Designing an antibody Fv against a SHOCT domain-containing protein

How can an antibody grip a surface that mixes acidic, basic and oily side chains? This largely helical site, on a SHOCT domain-containing protein from the Terrabacteria group, offers all three. Burying its greasy groups can pay, but burying a charge without a partner is costly.

Target: MNFFRQLKEIFFMGHLSDLEKQMIERIDQAQDPELKQMYSELEKMLQRGTISEKGYAKMKAMIEERFYV

Starting binder: VH: QVQLVQSGAEVKKPGASVKVSCKASGYTFDSFNASWVRQAPGQGIEWMGWIADFFDMINYAQKVQGRVTMTTDRSTSTAYMDLRSLRSDDTAVYYCARTQRIPKDKYGGPAILSVWGQGTTVTVSS VL: DVVMTQSPLSLPVTLGQPASISCRSSQSLLSSNGNNYVNWFQQRPGQSPRRLIYKASILASGVPDRFSGSGSGTDFTLKISRVEAEDVGFYYCMQSLNNTATFGGGTKVEIK

Co-folded model of the target and the binder:
């Protein structure tokens, strides 16, 4: 089953869920092709309520940390 | 091991342009980003911007916005910084750098690998 | 724009003794994700900069554990527990919040 398809079915509120924790762990381990895919989906997931604003901010920052010095 | 090798020193007149190259080698060719900083003689470090090619994202420091273009060429694993309308206060050593995440294993935490080029001296004088 | 202010500007030290460098930002560098986006860099004479610390307190790969970072919000500190001769050079803090970067003015560490 596609990782992102599973996430679309999940509704999140307020604080880091088990799903958000799993996504964060995956971001820690993933190579750039998977990170690009995850990055492109984060805003959609936030808009649909699949992830919280706090989870979105954390995951986005974790990926973007590769862009700095 | 990733290495960043920059192009050689440049001497330019005010109003000219300079294009500094930064060639990467190593196992991470499908992750290509570069940050650019500069250091004027006897001064601190000033950030100029970054390009994250894989993510189609670029961000320039406000001070150089409009005069700088950062690009990449994946076929040669090279990042470029083109600074136009040069002034004497653009005299500096220009560095490229990248940050790369090393995957975690089951026994340890990840490491952030930070790699810097050797620097390119650009002198702008009449 | 975030301003990063380092002190002292010059830090003469004795070999084997501790050293401490301070950095203050004009805005909080504590993100909503709980991280402080402060980095510390070392630049030895004639060399490129090298990252020592990221996220205020996490040691970069290959950096000796005599280096440590601390602080939160606006006030941050780099400490060297026992200064060695190879620690001579300039040290810079840098904020990396909001997809930008700002370096502090630097601190020169030299042996007395």
């Amino acid at each position: 089953m596609n990782f992102f398809r599973q996430l679309k079915e999940i509704f999140f509120m307020g604080h880091l869920s088990d799903l958000e924790k799993q996504m964060i762990e995956r971001i820690d381990q993933a190579q750039d092709p998977e990170l690009k895919q995850m990055y492109s989906e984060l805003e959609k997931m936030l808009q649909r309520g699949t992830i919280s604003e706090k989870g979105y901010a954390k995951m986005k920052a974790m990926i973007e940390e590769r862009f700095y010095v | 091991q990733v290495q960043l090798v920059q192009s050689g020193a440049e001497v330019k007149k005010p109003g000219a342009s300079v294009k500094v190259s930064c060639k990467a080698s190593g196992y991470t060719f499908d992750s290509f980003n570069a940050s650019w900083v500069r250091q004027a003689p006897g001064q601190g470090i000033e950030w100029m911007g970054w390009i994250a090619d894989f993510f189609d994202m670029i961000n320039y420091a406000q001070k150089v916005q409009g005069r700088v273009t950062m690009t990449t060429d994946r076929s040669t694993s090279t990042a470029y910084m083109d600074l136009r309308s040069l002034r004497s206060d653009d005299t500096a050593v220009y560095y490229c750098a990248r940050t790369q995440r090393i995957p975690k294993d089951k026994y340890g935490g990840p490491a952030i690998l930070s790699v810097w080029g050797q620097g390119t001296t650009v002198t702008v004088s009449s | 724009d975030v301003v990063m202010t380092q002190s002292p500007l010059s830090l003469p030290v004795t070999l084997g003794q501790p050293a401490s460098i301070s950095c203050r930002s004009s805005q909080s560098l504590l993100s909503s994700n709980g991280n402080n986006y402060v980095n510390w860099f070392q630049q030895r004479p004639g060399q490129s900069p090298r990252r020592l610390i990221y996220k205020a307190s996490i040691l970069a790969s290959g950096v000796p554990d005599r280096f440590s970072g601390s602080g939160s919000g606006t006030d941050f500190t780099l400490k060297i527990s026992r200064v060695e001769a190879e620690d001579v050079g300039f040290y810079y803090c840098m904020q990396s919040l909001n997809n930008t970067a700002t370096f502090g003015g630097g601190t020169k560490v030299e042996i007395k």

All structures and binding effects here come from computer prediction, not laboratory measurement. HC and LC mark the binder's heavy and light chains, each numbered sequentially; residues without a chain label are the target's. Each variant is compared with the reference, the best design so far.

1. The starting binder has no reliable pose, so LC Y37 has no known contacts. Does Y to M at LC position 37 help or harm? It is predicted to help, and becomes the reference. LC M37 lies against E65 and Y68. A flexible methionine may fit between them more easily than a rigid ring.

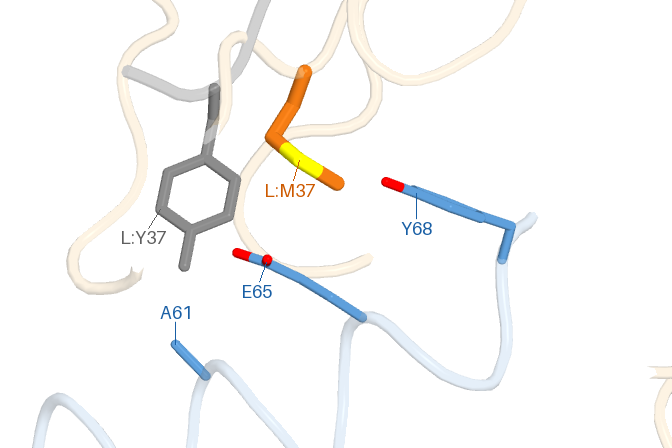
Y to M at LC 37 near A61, E65 and Y68, with the old side chain gray, the new orange and target residues blue. Dashes in these pictures mark polar contacts in a single prediction; the text goes by what most predictions agree on, which may be fewer bonds.

2. This variant combines A to V at HC 34, M to R at HC 57 and M to L at LC 37. HC A34 has no stable contact, HC M57 grazes Y39 and E64, and LC M37 touches E65 and Y68. Is this bad news for predicted binding? Yes, and the reference stays. The pose becomes uncertain, leaving no contacts to show which substitution is responsible.

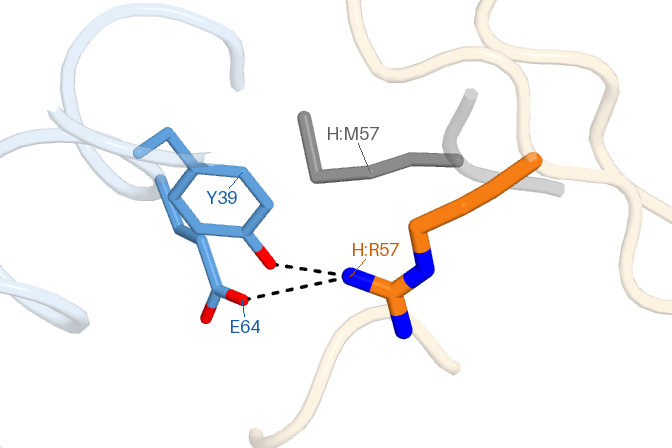
M to R at HC 57, with Y39 and E64.

3. HC F55 rests against Y39, I63 and F67. How does F to Y at that position compare with the reference? It probably outperforms it, and is kept. HC Y55 meets D32, L35, K36 and F67 and hydrogen-bonds to D32, as HC S31 now does too. The added hydroxyl plausibly gives the ring a polar anchor.

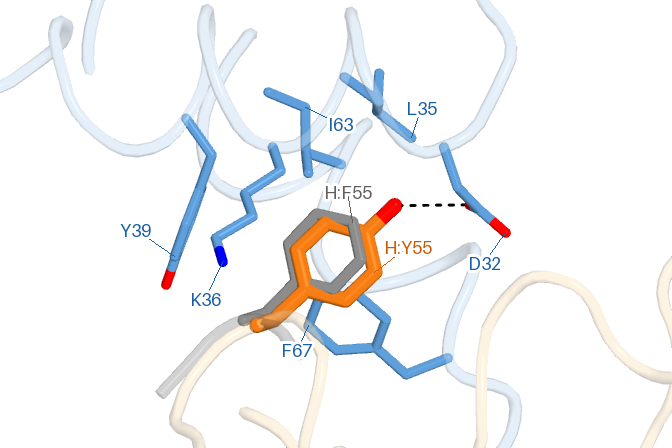
F to Y at HC 55, among D32, L35, K36, Y39, I63 and F67.

4. LC N33 hydrogen-bonds to K58 and E65 and touches A61 and M62. LC N98 has no regular partner, while LC N99 touches V69 and bonds to the E64 backbone. Does N to S at LC 33, with N to G at LC 98 and 99, help or harm? It harms predicted binding and is dropped. Serine keeps similar partners, but the glycines lie by Y68, and HC W47 and W50 lose V69. Losing the LC N99 side chain may contribute.

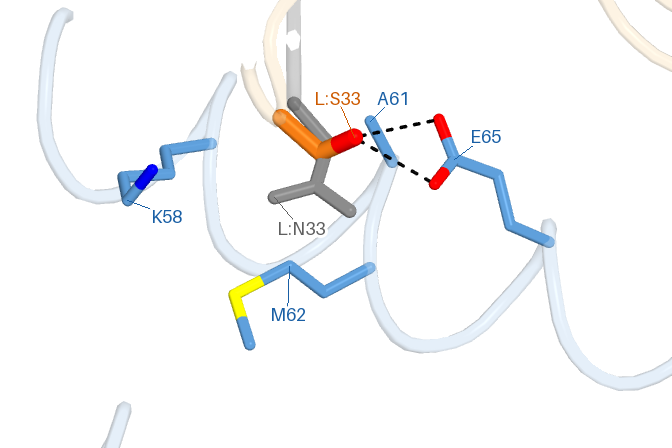
N to S at LC 33, with K58, A61, M62 and E65.

5. HC T99, in CDR-H3, touches Y68 and hydrogen-bonds to its backbone. Is T to N here bad news? Yes, predicted binding is far worse, so threonine stays. No dependable pose remains. Asparagine can also hydrogen-bond, so threonine's compact shape and methyl group may be what suits this spot.

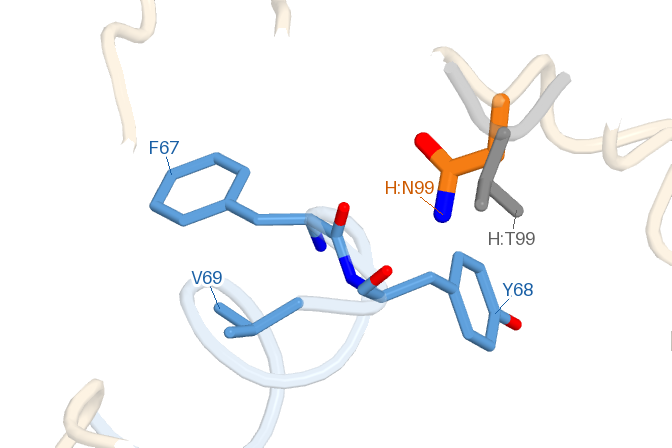
T to N at HC 99, overlaid on the earlier pose near F67, Y68 and V69.

6. HC F54 covers D32, P33 and K36, with its backbone bonded to K36; LC N99 contacts E64 and V69. How does F to L at HC 54, with N to G at LC 99, compare? It probably underperforms the reference by a wide margin and is discarded. The model cannot place it confidently. Trimming two contacting side chains may remove too much support.

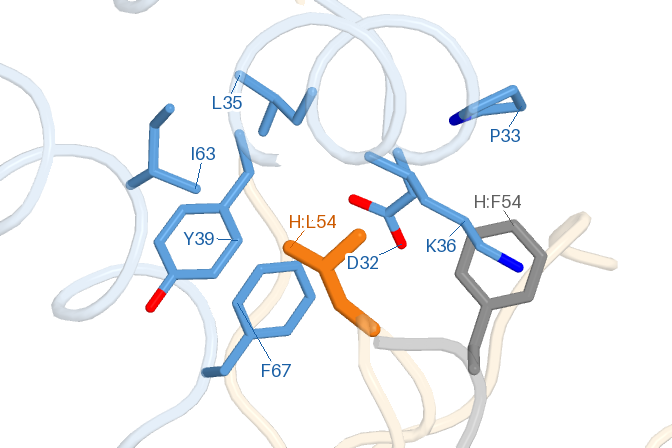
F to L at HC 54, with target residues including D32, P33 and K36.

7. HC G109 makes no lasting contact, while LC N99 holds E64 and V69. Does G to R at HC 109, with N to G at LC 99, help or harm? The prediction is harm, leaving the reference unchanged. The arginine finds no partner. The glycine's backbone bonds to Y68, but the E64 contact goes, and HC W47 and W50 again lose V69. This repeated pattern points toward the glycine.

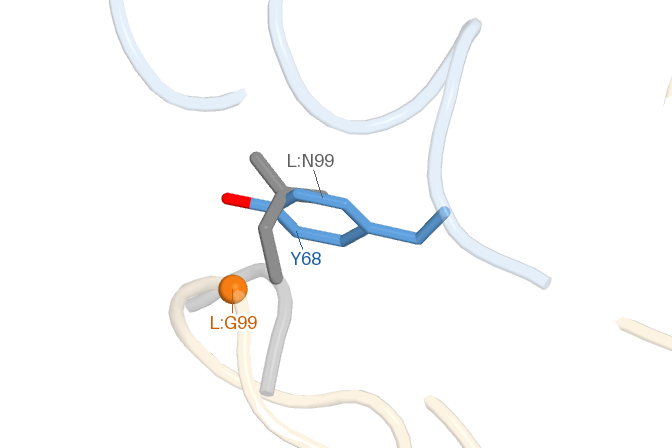
N to G at LC 99 near Y68, with the old binder overlaid on the new pose.

8. Next come A to N at HC 52, Y to L at HC 55 and S to A at LC 32. HC A52 has no consistent contact, HC Y55 bonds to D32 amid L35, K36 and F67, and LC S32 touches A57. Is this bad news? No, it is good news for predicted binding, and all three carry forward. HC L55 meets Y39, E64 and F67, HC N52 and F54 also reach F67, and LC A32 stays by A57. Better enclosure of F67 may outweigh the lost hydrogen bonds to D32, though no substitution can be credited alone.

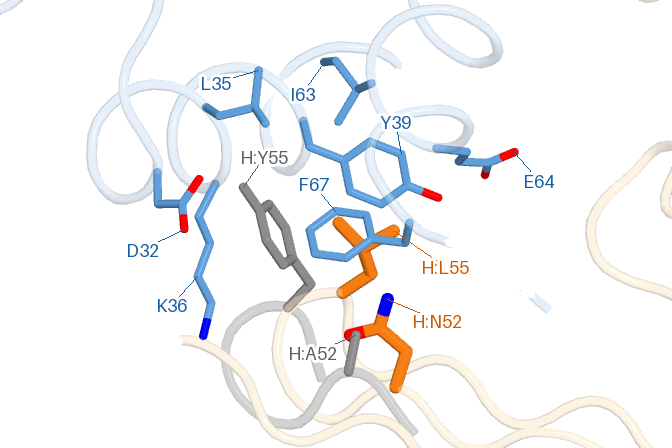
Y to L at HC 55 and A to N at HC 52, with target residues including D32, Y39, E64 and F67.

9. HC R101 lies along R66 despite their like charges, and the framework residue LC Y54 touches Y68. How does R to K at HC 101, with Y to K at LC 54, compare? It probably underperforms the reference and is set aside. HC K101 forms a salt bridge with D32, but LC K54 and HC T99 no longer lean on Y68. The new ion pair may not repay the loss of cover around that ring.

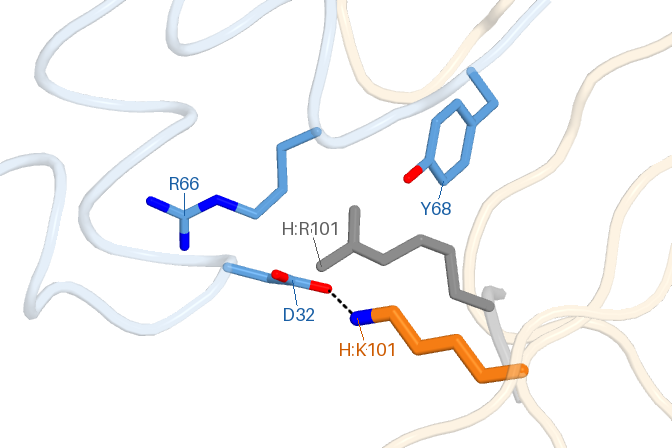
R to K at HC 101, with D32, R66 and Y68.

10. HC M57 touches E64, HC K104 has no fixed partner, and HC I112 touches Y68. Do M to R at HC 57, K to P at HC 104 and I to Y at HC 112 together help or harm? They harm predicted binding, and none is kept. HC R57 pairs with E64 but sits near the positive K60, while the proline stays out of contact. HC Y112 trades Y68 for V69 and the R66 backbone. Uncovering Y68 is one possible cost.

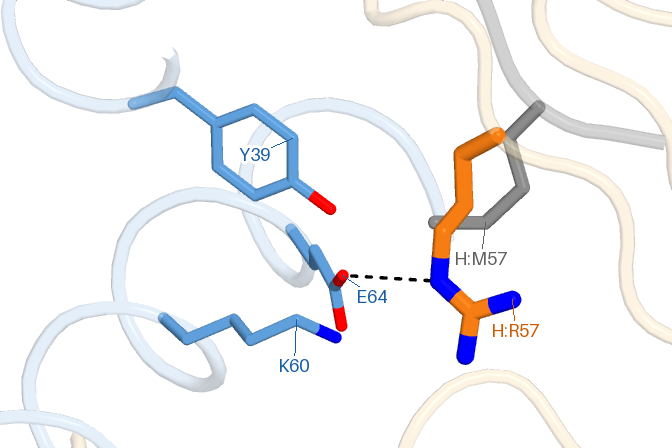
M to R at HC 57, with Y39, K60 and E64.

11. HC N52 touches F67, and HC M57 touches E64. Is N to R at HC 52, with M to R at HC 57, bad news? No, predicted binding improves, making this the reference. HC R52 lies along E64 and V69 and hydrogen-bonds to the backbones of E64 and F67. HC R57 bonds to Y39, though still near K60. Arginine's reach and hydrogen-bond donors seem suited to the carbonyls at a helix end. HC R57 also appeared in losing variants, so its own value is unclear.

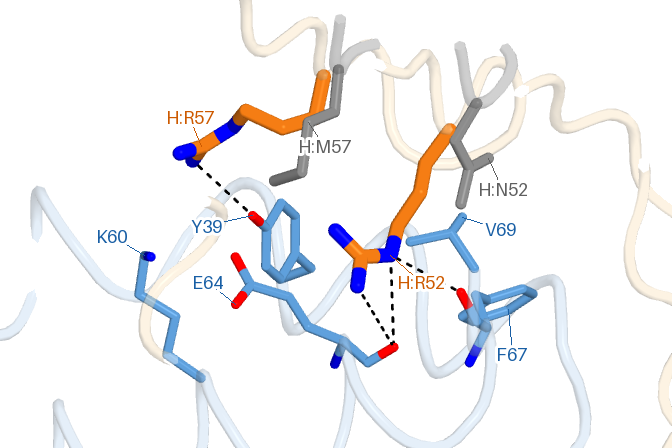
N to R at HC 52 and M to R at HC 57, with Y39, K60, E64, F67 and V69.

12. HC L55 now nestles among Y39, I63, E64 and F67. How does L to F here compare? It probably underperforms the reference, so leucine stays. The ring keeps those neighbors and adds Y68, but HC R52 loses its bond to F67, and HC N33 loses V69. The extra bulk may displace useful contacts nearby.

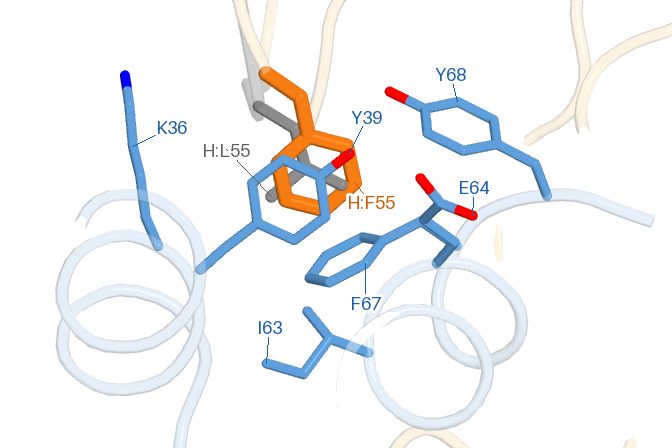
L to F at HC 55, with K36, Y39, I63, E64, F67 and Y68.

13. LC A101, in CDR-L3, has no persistent contact with the target. Does A to Y here help or harm? It greatly harms predicted binding and is rejected. No trustworthy pose emerges, so contacts cannot explain the loss. A large ring might crowd V69 or the junction between the binder's chains.

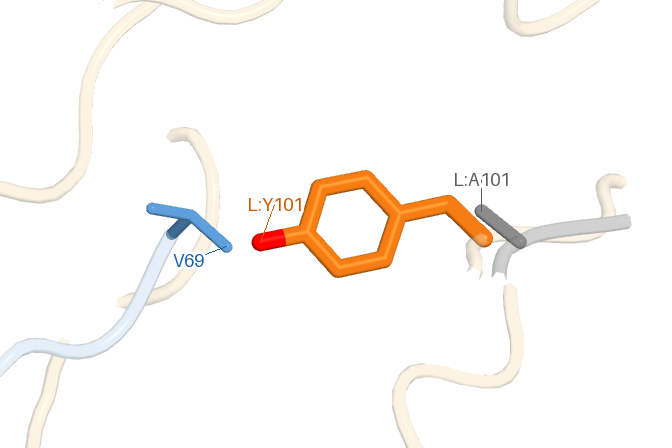
A to Y at LC 101, overlaid on the earlier pose near V69.

14. HC F54 spans D32, K36 and F67, while HC I112 touches Y68. Is F to L at HC 54, with I to Y at HC 112, bad news? Yes, predicted binding falls, and the reference holds. Leucine retains only F67, and tyrosine merely brushes E65. Each probably covers its patch less well, though neither is tested alone.

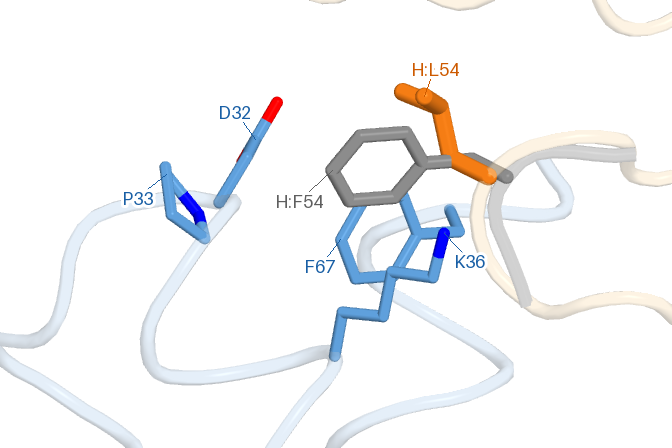
F to L at HC 54, with D32, P33, K36 and F67.

15. HC G109 still sits clear of the target. How does G to R alone compare? It probably matches the reference, which is retained. The arginine also makes no lasting contact, so its charge apparently adds little. This supports blaming LC G99 in variant 7, although the background differs.

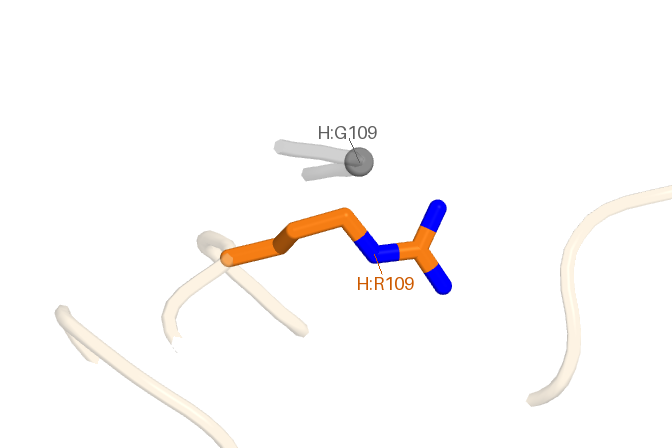
G to R at HC 109, with the old binder overlaid on the new pose and no target residue close enough to draw.

16. HC L55 sits among Y39, I63, E64 and F67, HC R57 bonds to Y39, and HC I112 touches Y68. Do L to R at HC 55, R to T at HC 57 and I to R at HC 112 help or harm? They severely harm predicted binding and are dropped. The pose moves: HC R55 ends up near the positive K44, HC T57 scarcely reaches Y39, and HC R112 meets R66. Replacing oily contacts with charges probably unseats the binder.

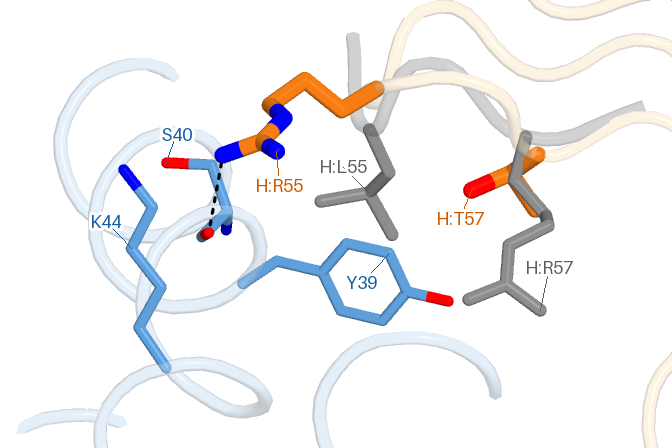
L to R at HC 55 and R to T at HC 57 near Y39, S40 and K44, with the old binder overlaid on the new pose.

The best design overall is variant 11, with a confidently modelled interface and far better predicted binding than the start. It carries HC R52, L55 and R57, with LC A32 and M37.

Final binder: VH: QVQLVQSGAEVKKPGASVKVSCKASGYTFDSFNASWVRQAPGQGIEWMGWIRDFLDRINYAQKVQGRVTMTTDRSTSTAYMDLRSLRSDDTAVYYCARTQRIPKDKYGGPAILSVWGQGTTVTVSS VL: DVVMTQSPLSLPVTLGQPASISCRSSQSLLSANGNNMVNWFQQRPGQSPRRLIYKASILASGVPDRFSGSGSGTDFTLKISRVEAEDVGFYYCMQSLNNTATFGGGTKVEIK

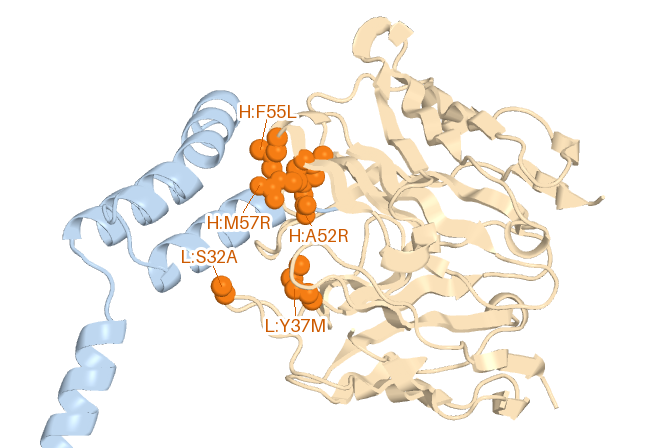
The final complex, with the target pale blue, the binder pale orange and side chains that differ from the start as orange spheres.

What does this target want? The predictions favor enclosing its terminal F67, Y68 and V69. Around Y68, that means flexible LC M37, compact HC T99, oily HC I112 and aromatic LC Y54. Around F67, it means a ring at HC 54 and, in the final setting, leucine rather than phenylalanine at HC 55. Long HC R52 reaches V69 while bonding to the target's backbone.

The predictions also favor polar partners at the edges: LC S31, N33 and N35 for E65, LC N99 for E64, and HC R101 for D32 and the R66 backbone. Several of these preferences rest on combined substitutions or contacts alone, so they remain tentative.

The modelled results argue against asparagine at HC 99, glycine at LC 99, a bulky ring at LC 101, and charges replacing the nonpolar contacts. A new salt bridge is no guarantee of better predicted binding when Y68 loses its cover.